Client: Let us start with the two sequences.

Consultant: The target is Serine protease inhibitor Kazal-type 1, a small protein best known for restraining trypsin in the pancreas.

Target sequence: MSSYLQGCRGYTVVLNSQFPETSEYRTPNCNQYKLPGCPRDLSPVCGSDMATYPNECTLCMKIREDGHDIKIIRSGPC

Starting nanobody: QVQLVESGGGLVQAGGSLRLSCAASGSSLSKADMGWYRQAPGKQRELVAAIDFGDDAAYADSVKGRFTLSRDNAKNTVYLQMNSLKPEDTAVYYCNVLGPRQYWGQGTQVTVSS

Predicted structure:
Amino acid sequence: MSSYLQGCRGYTVVLNSQFPETSEYRTPNCNQYKLPGCPRDLSPVCGSDMATYPNECTLCMKIREDGHDIKIIRSGPC
Amino acid sequence: QVQLVESGGGLVQAGGSLRLSCAASGSSLSKADMGWYRQAPGKQRELVAAIDFGDDAAYADSVKGRFTLSRDNAKNTVYLQMNSLKPEDTAVYYCNVLGPRQYWGQGTQVTVSS
């Protein structure tokens, strides 16, 4: 089953890359963090907005600030 | 167009110190989240330090306690102070923004001899 778009009404289009390697398209687990405080550990992730985040918590802060979903497309920097 | 120019690299003995500079032109770094990366021959480029626009910094475990990232907005420059250098710190060092558009420069070579 290919991951591709479906219509607008009531659903978002989920585009998953199955191109393997280190690529990993996932939702950050933001519920585990007590925002706005984030740890200072450098465990970078690459967001679906193509920005590098020092760690998942900082990506979650961006989601909170912008009000838009950002997925993790892989571990490590873009 | 934004340009980032790295400098301050060189040859240094183990235990020594270097301060790298990343000077920007074409845009202000004052609102940018910045990172320092390094790439040793045959290895993937790794992010070793990052600083947000509020000057809060994060470091990879391999450099924590030895490297300090700072920003001077008046000079539109970020710095990486590297102390207690080890041979395994040998690499080309690059700075860049963490945002979606990236501006890779030539990098600056750091070579740490034992």
């Amino acid at each position: 089953m290919s991951s591709y778009l479906q219509g607008c009404r009531g659903y978002t289009v989920v585009l998953n890359s199955q191109f393997p390697e280190t690529s990993e398209y996932r939702t950050p687990n933001c519920n585990q963090y007590k925002l706005p405080g984030c740890p200072r550990d450098l465990s970078p992730v690459c967001g679906s907005d193509m920005a590098t985040y020092p760690n998942e918590c900082t990506l979650c802060m961006k989601i909170r600030e912008d009000g838009h979903d950002i997925k993790i497309i892989r571990s490590g920097p873009c | 167009q934004v340009q980032l120019v790295e400098s301050g690299g060189g040859l240094v003995q183990a235990g020594g110190s270097l301060r790298l500079s990343c000077a920007a032109s074409g845009s202000s770094l004052s609102k940018a989240d910045m990172g320092w990366y390094r790439q040793a021959p045959g290895k993937q480029r790794e992010l070793v330090a990052a600083i947000d626009f509020g000057d809060d910094a994060a470091y990879a475990d391999s450099v924590k306690g030895r490297f300090t990232l700072s920003r001077d907005n008046a000079k539109n420059t970020v710095y990486l102070q590297m102390n207690s250098l080890k041979p395994e710190d040998t690499a080309v060092y690059y700075c860049n923004v963490l945002g979606p558009r990236q501006y890779w420069g030539q990098g600056t070579q750091v070579t740490v001899s034992s």

Both chains are numbered sequentially as shown, so the nanobody numbers follow no antibody scheme. Nothing here has been tested at the bench: the structures and the effects on binding are all model predictions.

Client: Where does the nanobody sit?

Consultant: On a patch formed by the target's Pro39 to Pro44 loop, its Met50 to Thr52 strand, and nearby Pro54, Thr58 and Pro77. In the starting model, the binder's Asp56 forms a salt bridge with the target's Arg40, and its Lys64 forms one with Asp41. Binder Ala58 lies against Arg40 and Leu42, Leu47 against Leu42 and Pro44, Ala50 against Pro54, Tyr37 against Pro77, and Pro100 against Met50. Leu98 rests on Thr52 and Pro54, and its backbone hydrogen-bonds to the backbone of Thr52. This design is the first baseline.

Client: The first candidate carries D56R, Y59E, L98Q and P100W. How does it fare?

Consultant: It is expected to be a much weaker binder, so the baseline stands. The model no longer places the interface reliably. Asp56 had paired with the target's Arg40, and Arg56 would set two positive charges near each other, a likely problem. Tyr59 had only light contact with Arg40 and Leu42. With four mutations together, no single one can be blamed.

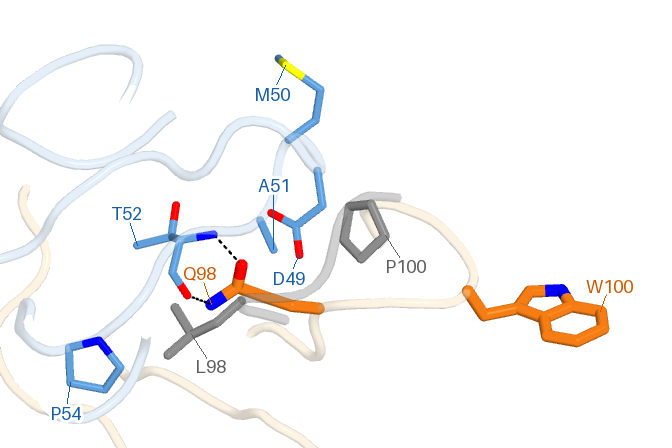
Close-up of L98Q and P100W, with old side chains gray, new ones orange, and the target's Asp49, Met50, Ala51, Thr52 and Pro54 blue. Each close-up shows one of several predicted models, with close polar atoms joined by dashes; a bond that most other predictions lack is treated as absent in the text.

Client: Next, L98M with G99P?

Consultant: Predicted affinity falls sharply, and the baseline is kept. Leu98 had covered the target's Thr52 and Pro54, while Gly99 lightly met Met50 and Ala51; neither replacement gets a dependable placement. Methionine is nonpolar like leucine, so loss of greasiness is an unlikely cause. The pair leaves the two effects tangled.

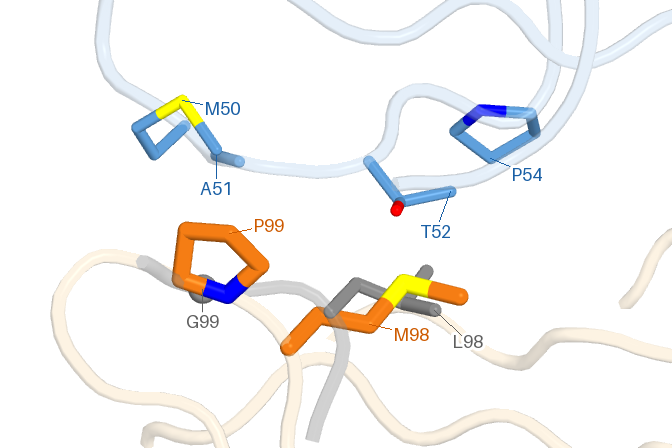
Close-up of L98M and G99P, laid onto the earlier design's pose, near the target's Met50, Ala51, Thr52 and Pro54.

Client: What about D56E and Y59W?

Consultant: This candidate is predicted to improve binding, and both mutations enter the baseline. The contacts shift in two directions. Glu56 keeps its negative charge but only grazes the target's Arg40, without the salt bridge Asp56 had. Residue 59 moves from light contact to backbone hydrogen bonds with Arg40 and Leu42. That new pairing may outweigh the weaker charge contact, though the two changes are not separated.

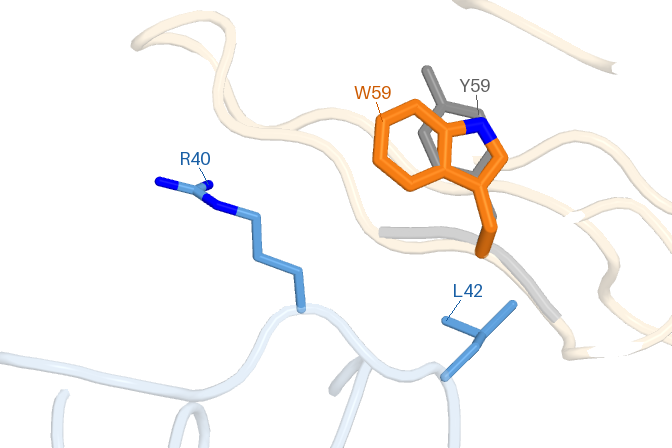
Close-up of Y59W, with the old binder laid onto the new pose, beside the target's Arg40 and Leu42.

Client: And R101P, on its own?

Consultant: It is expected to be a weaker binder, and Arg101 stays. Neither arginine nor proline has a steady contact with the target here, so the contacts do not explain the drop.

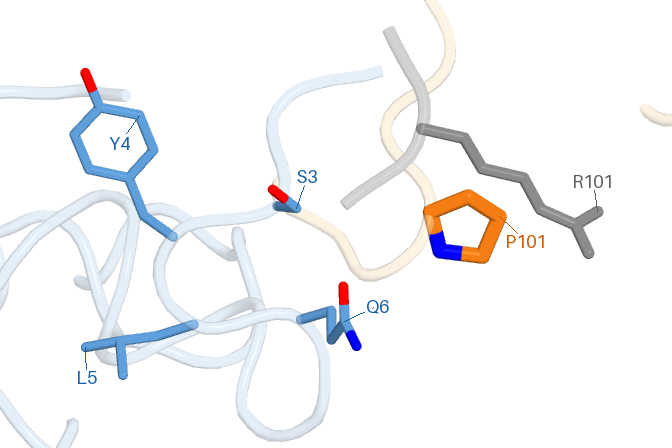
Close-up of R101P, with the target's Ser3, Tyr4, Leu5 and Gln6.

Client: Then E56Y, A57L, G99T and R101Y together?

Consultant: Binding is predicted to be badly impaired, and none of the four is adopted. Glu56 and Ala57 had each touched the target's Arg40 lightly, Gly99 had skimmed Met50 and Ala51, and Arg101 had no steady contact. Now the model cannot settle the interface. E56Y removes a negative charge near Arg40, and the other loop changes add bulk at 57 and 99; either could contribute.

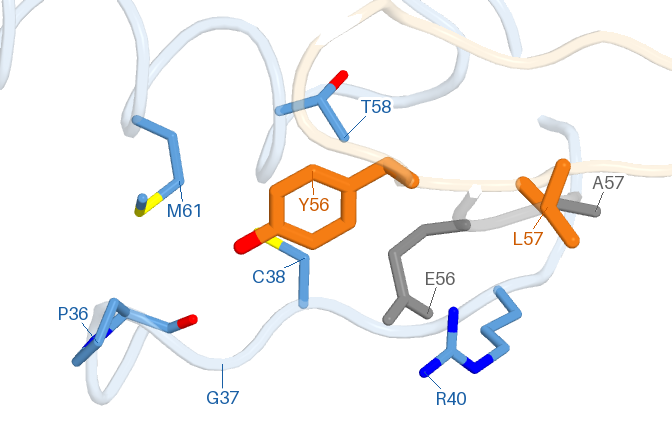
Close-up of E56Y and A57L, laid onto the earlier design's pose, near the target's Pro36, Gly37, Cys38, Arg40, Thr58 and Met61.

Client: How about L98I with Q102L?

Consultant: A much weaker binder is expected, so the baseline is unchanged. Leu98 had its backbone bond to the target's Thr52 and its side chain on Thr52 and Pro54; Gln102 had no steady contact. Neither new residue is placed with confidence. Isoleucine matches leucine in size and greasiness, so if position 98 is responsible, side-chain shape may matter.

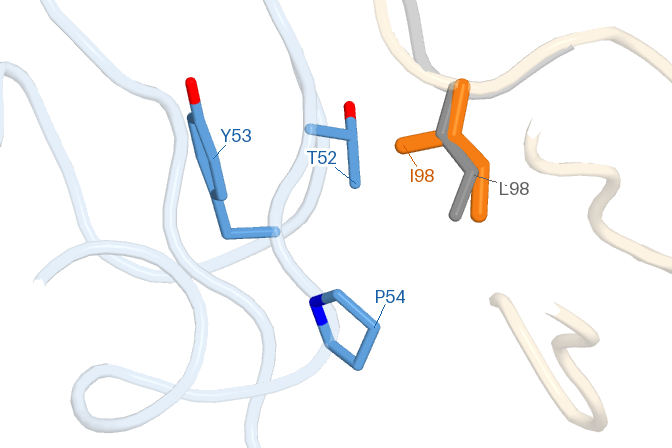
Close-up of L98I, laid onto the earlier design's pose, near the target's Thr52, Tyr53 and Pro54.

Client: And A57G, L98F, Q102L and Y103Q?

Consultant: Predicted affinity again falls a long way, and all four are dropped. Ala57 had brushed the target's Arg40, Leu98 had held Thr52 and Pro54, and residues 102 and 103 had no steady contact. The new interface is not reliably modelled. Phenylalanine is bulkier than leucine and may fit poorly at 98, but three other changes cloud that reading.

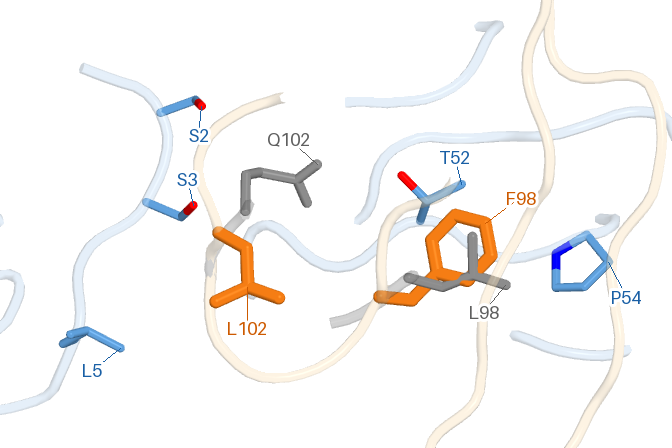
Close-up of L98F and Q102L, laid onto the earlier design's pose, near the target's Ser2, Ser3, Leu5, Thr52 and Pro54.

Client: Now a single mutation, A58S?

Consultant: Predicted binding is about level with the baseline, which keeps Ala58. Alanine lies against the target's Arg40 and Leu42, and serine does the same. The side chains are similarly small, so the added hydroxyl probably brings little.

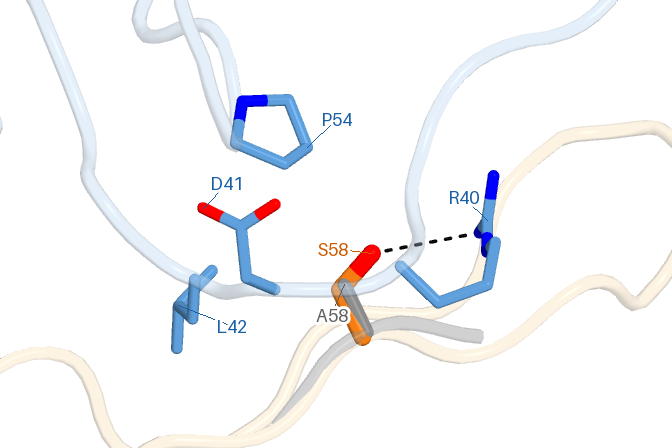
Close-up of A58S, with the target's Arg40, Asp41, Leu42 and Pro54.

Client: And A58Y at the same position?

Consultant: It is expected to be a far stronger binder, and Tyr58 joins the baseline. Alanine reached only the target's Arg40 and Leu42; tyrosine covers both and extends to Pro54 and Thr58. Glu56 also settles against Arg40. The likely reason is size: a large aromatic ring covers surface that alanine and serine leave open.

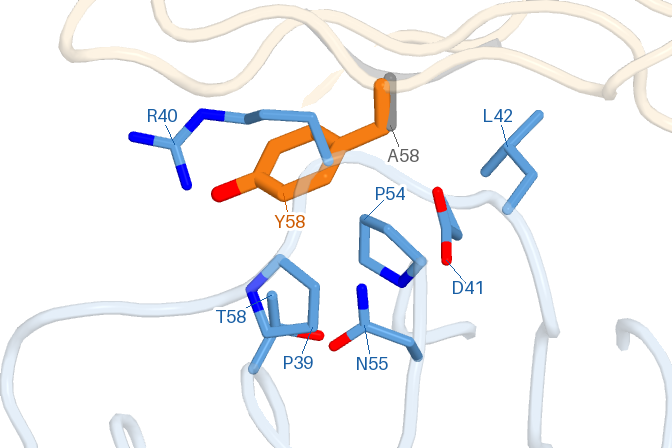
Close-up of A58Y, with the target's Pro39, Arg40, Asp41, Leu42, Pro54, Asn55 and Thr58.

Client: What do D33T, D55G, E56D and W59Y do together?

Consultant: They are predicted to improve binding, and all four are carried forward, returning positions 56 and 59 to their starting residues. Thr33 now meets the target's Pro54, where Asp33 had no steady contact; swapping a charge for a smaller polar group may suit that proline. Residue 55 has no steady contact before or after. Asp56 keeps the salt bridge to Arg40 that Glu56 has in this baseline, and Tyr59 keeps the backbone bonds to Arg40 and Leu42. Elsewhere, Leu47 gains Pro77, while Leu98 gives up Pro54. The gain belongs to the group.

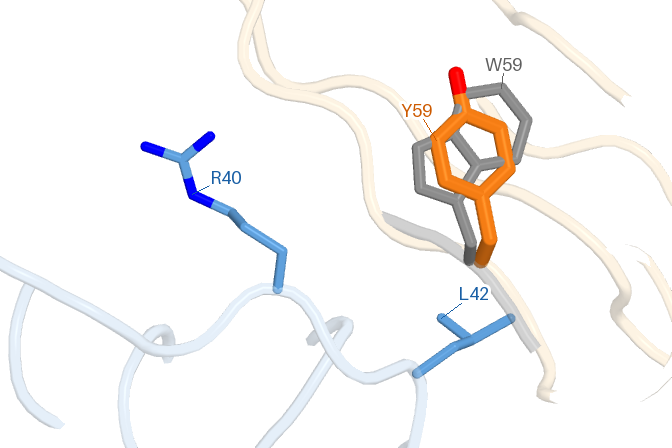
Close-up of W59Y, with the target's Arg40 and Leu42.

Client: Y59F and L98S next?

Consultant: This candidate is expected to be a weaker binder, and the baseline holds. Phe59 loses the backbone bonds and only grazes the target's Arg40 and Leu42. Ser98 swaps leucine's greasy contact and backbone bond for a side-chain hydrogen bond to the backbone of Thr52. Pro100 also comes away from Met50. Serine is smaller and more polar than leucine, which may cost cover, but the pair is not separated.

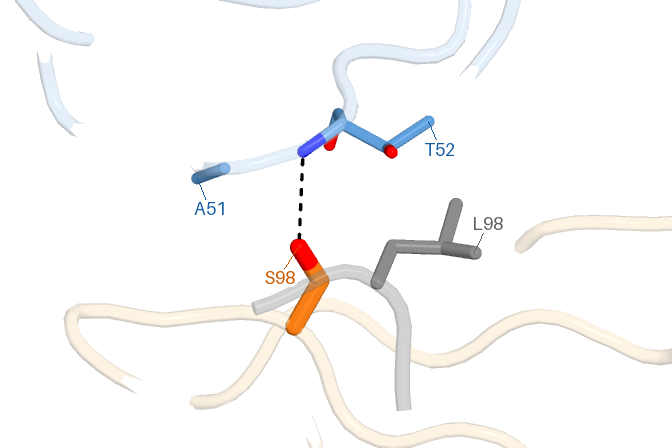
Close-up of L98S, with the target's Ala51 and Thr52.

Client: P100E alone?

Consultant: Binding is predicted to be strongly impaired, so Pro100 remains. Proline rests on the target's Met50; glutamate has no steady contact. Binder Leu47 also loses Pro77, and a salt bridge between Lys64 and the target's Asp41 does not make up for it. A charged side chain is probably a poor partner for nonpolar Met50.

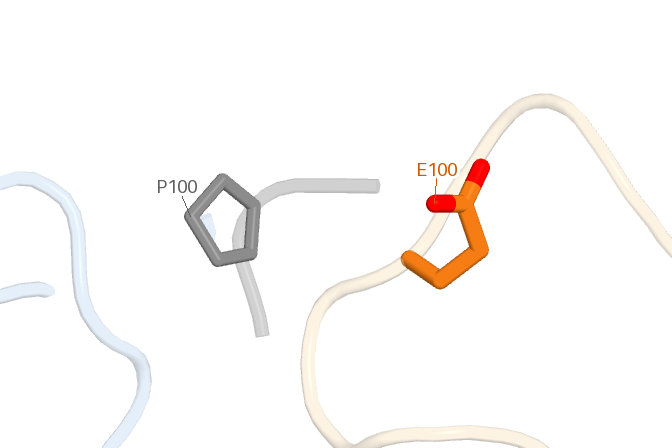
Close-up of P100E, with the old binder laid onto the new pose and no target residue close enough to draw.

Client: L29I with A57G?

Consultant: No real change in binding is predicted, and neither mutation is taken up. Residue 29 has no steady contact either way, and residue 57 touches the target's Arg40 only lightly as alanine or glycine. These are small changes at the margin of the interface, which probably explains the result.

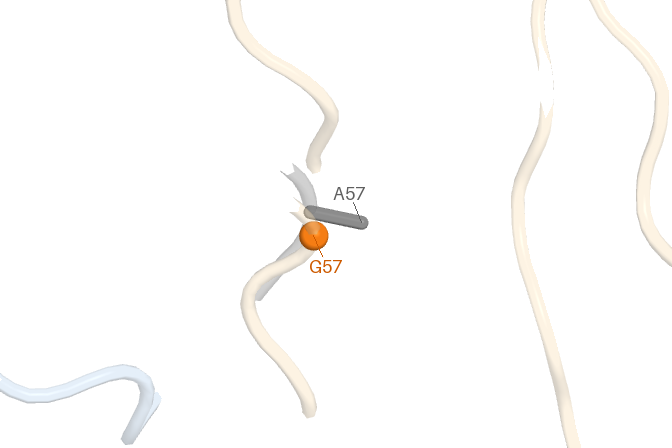
Close-up of A57G, with no target residue close enough to draw.

Client: Y59L by itself?

Consultant: It is expected to bind about as well as the baseline, which keeps Tyr59. Leucine loses the backbone bonds to the target's Arg40 and Leu42, keeping light contact with both and with Asp41. This position apparently needs neither an aromatic ring nor those bonds to hold predicted affinity.

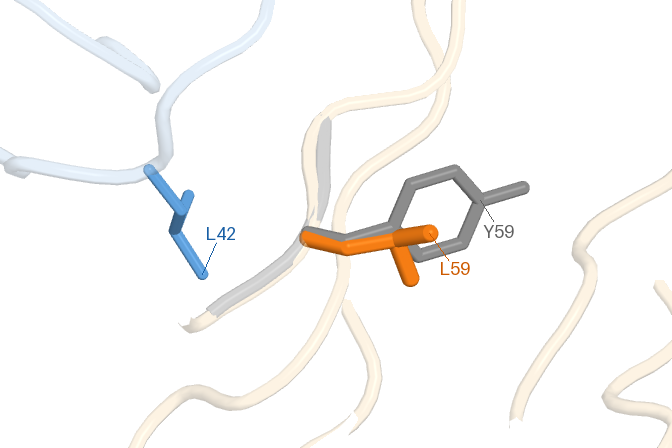
Close-up of Y59L, with the target's Leu42.

Client: A50P together with Y58N?

Consultant: Predicted affinity falls steeply, and both are rejected. Pro50 still meets the target's Pro54 and adds Leu42. Asn58 hydrogen-bonds to the backbone of Arg40 and Asp41, but loses tyrosine's contact with Pro39 and Thr58. Tyr59's backbone bonds vanish too. Asparagine is smaller and not aromatic, so lost cover at 58 is a plausible cause, though A50P may contribute.

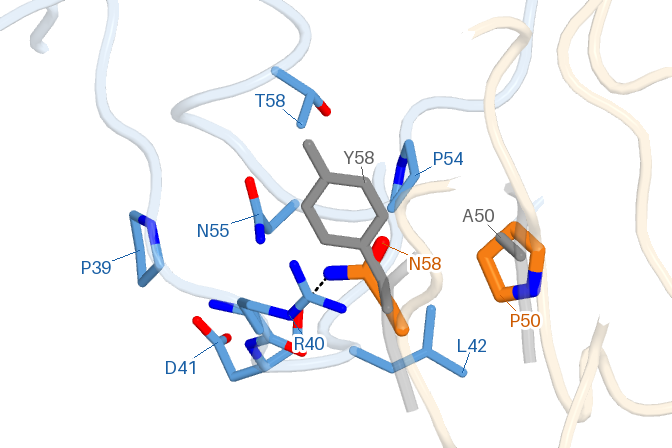
Close-up of Y58N and A50P, with the target's Pro39, Arg40, Asp41, Leu42, Pro54, Asn55 and Thr58.

Client: Y59W with P100G?

Consultant: A much weaker binder is expected, and the baseline stays put. Trp59 keeps the backbone bonds to the target's Arg40 and Leu42. Gly100, however, only skims Met50 and Ala51, and Ala50 loses Pro54. Glycine has no side chain to cover Met50, so P100G is the likelier culprit, though not a proven one.

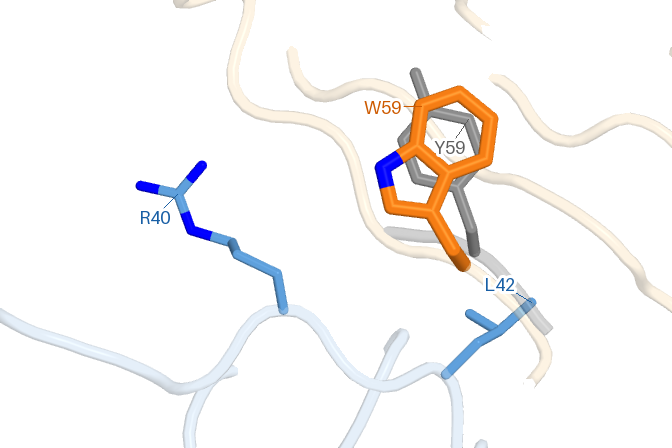
Close-up of Y59W, with the target's Arg40 and Leu42.

Client: And Y59R?

Consultant: Predicted binding is essentially unchanged, and Tyr59 is retained. Arginine gives up the backbone bonds and touches the target's Arg40 and Leu42 lightly. Leu98 gains Pro54 as Ala50 loses it. Position 59 seems tolerant even of a positive charge.

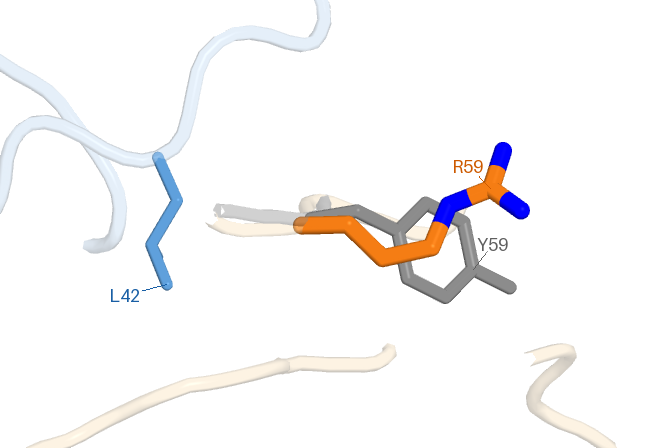
Close-up of Y59R, with the target's Leu42.

Client: Which design stands as the best overall?

Consultant: The baseline set by D33T, D55G, E56D and W59Y. Against the starting design its net mutations are D33T, D55G and A58Y, and it is expected to be a far stronger binder.

Final nanobody: QVQLVESGGGLVQAGGSLRLSCAASGSSLSKATMGWYRQAPGKQRELVAAIDFGGDAYYADSVKGRFTLSRDNAKNTVYLQMNSLKPEDTAVYYCNVLGPRQYWGQGTQVTVSS

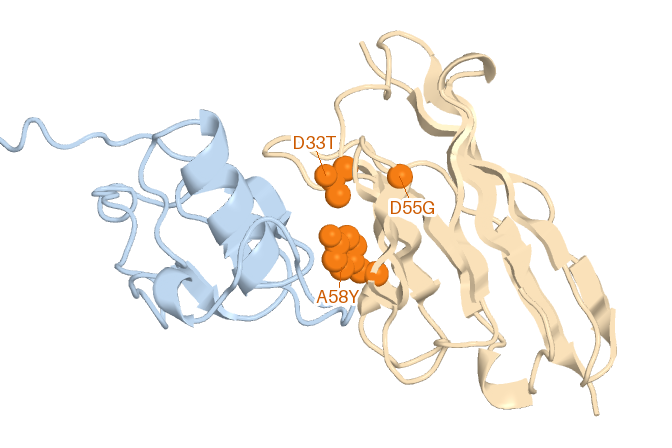
The whole final complex, target pale blue and binder pale orange, with the side chains that differ from the start as orange spheres.

Client: What does this target want from a binder?

Consultant: The predictions favor a large aromatic side chain at position 58, where tyrosine spans the target's Pro39, Arg40, Leu42, Pro54 and Thr58. Alanine and serine do less, and asparagine appears in a much weaker pair.

At 100, they favor proline against Met50. Glutamate alone is strongly unfavorable; glycine and tryptophan occur only in poor combinations.

At 98, leucine is the safest choice beside Thr52. Glutamine, methionine, isoleucine, phenylalanine and serine all appear in weaker candidates, but never alone.

At 56, an acidic residue suits Arg40. Aspartate and glutamate both feature in improved designs, whereas arginine and tyrosine appear only in failing groups.

Position 59 is forgiving: leucine and arginine each match tyrosine. Threonine at 33 and glycine at 55 come with an improved group, so their separate value is unknown. Leu47 and Ala50 add nonpolar contacts with the target's prolines and should be kept.

Avoid placing a charge against Met50 or losing cover at 58. Treat Gly99 and Arg101 cautiously too: changes at 99 come only in failing groups, and R101P alone is predicted to weaken binding for reasons the contacts do not show.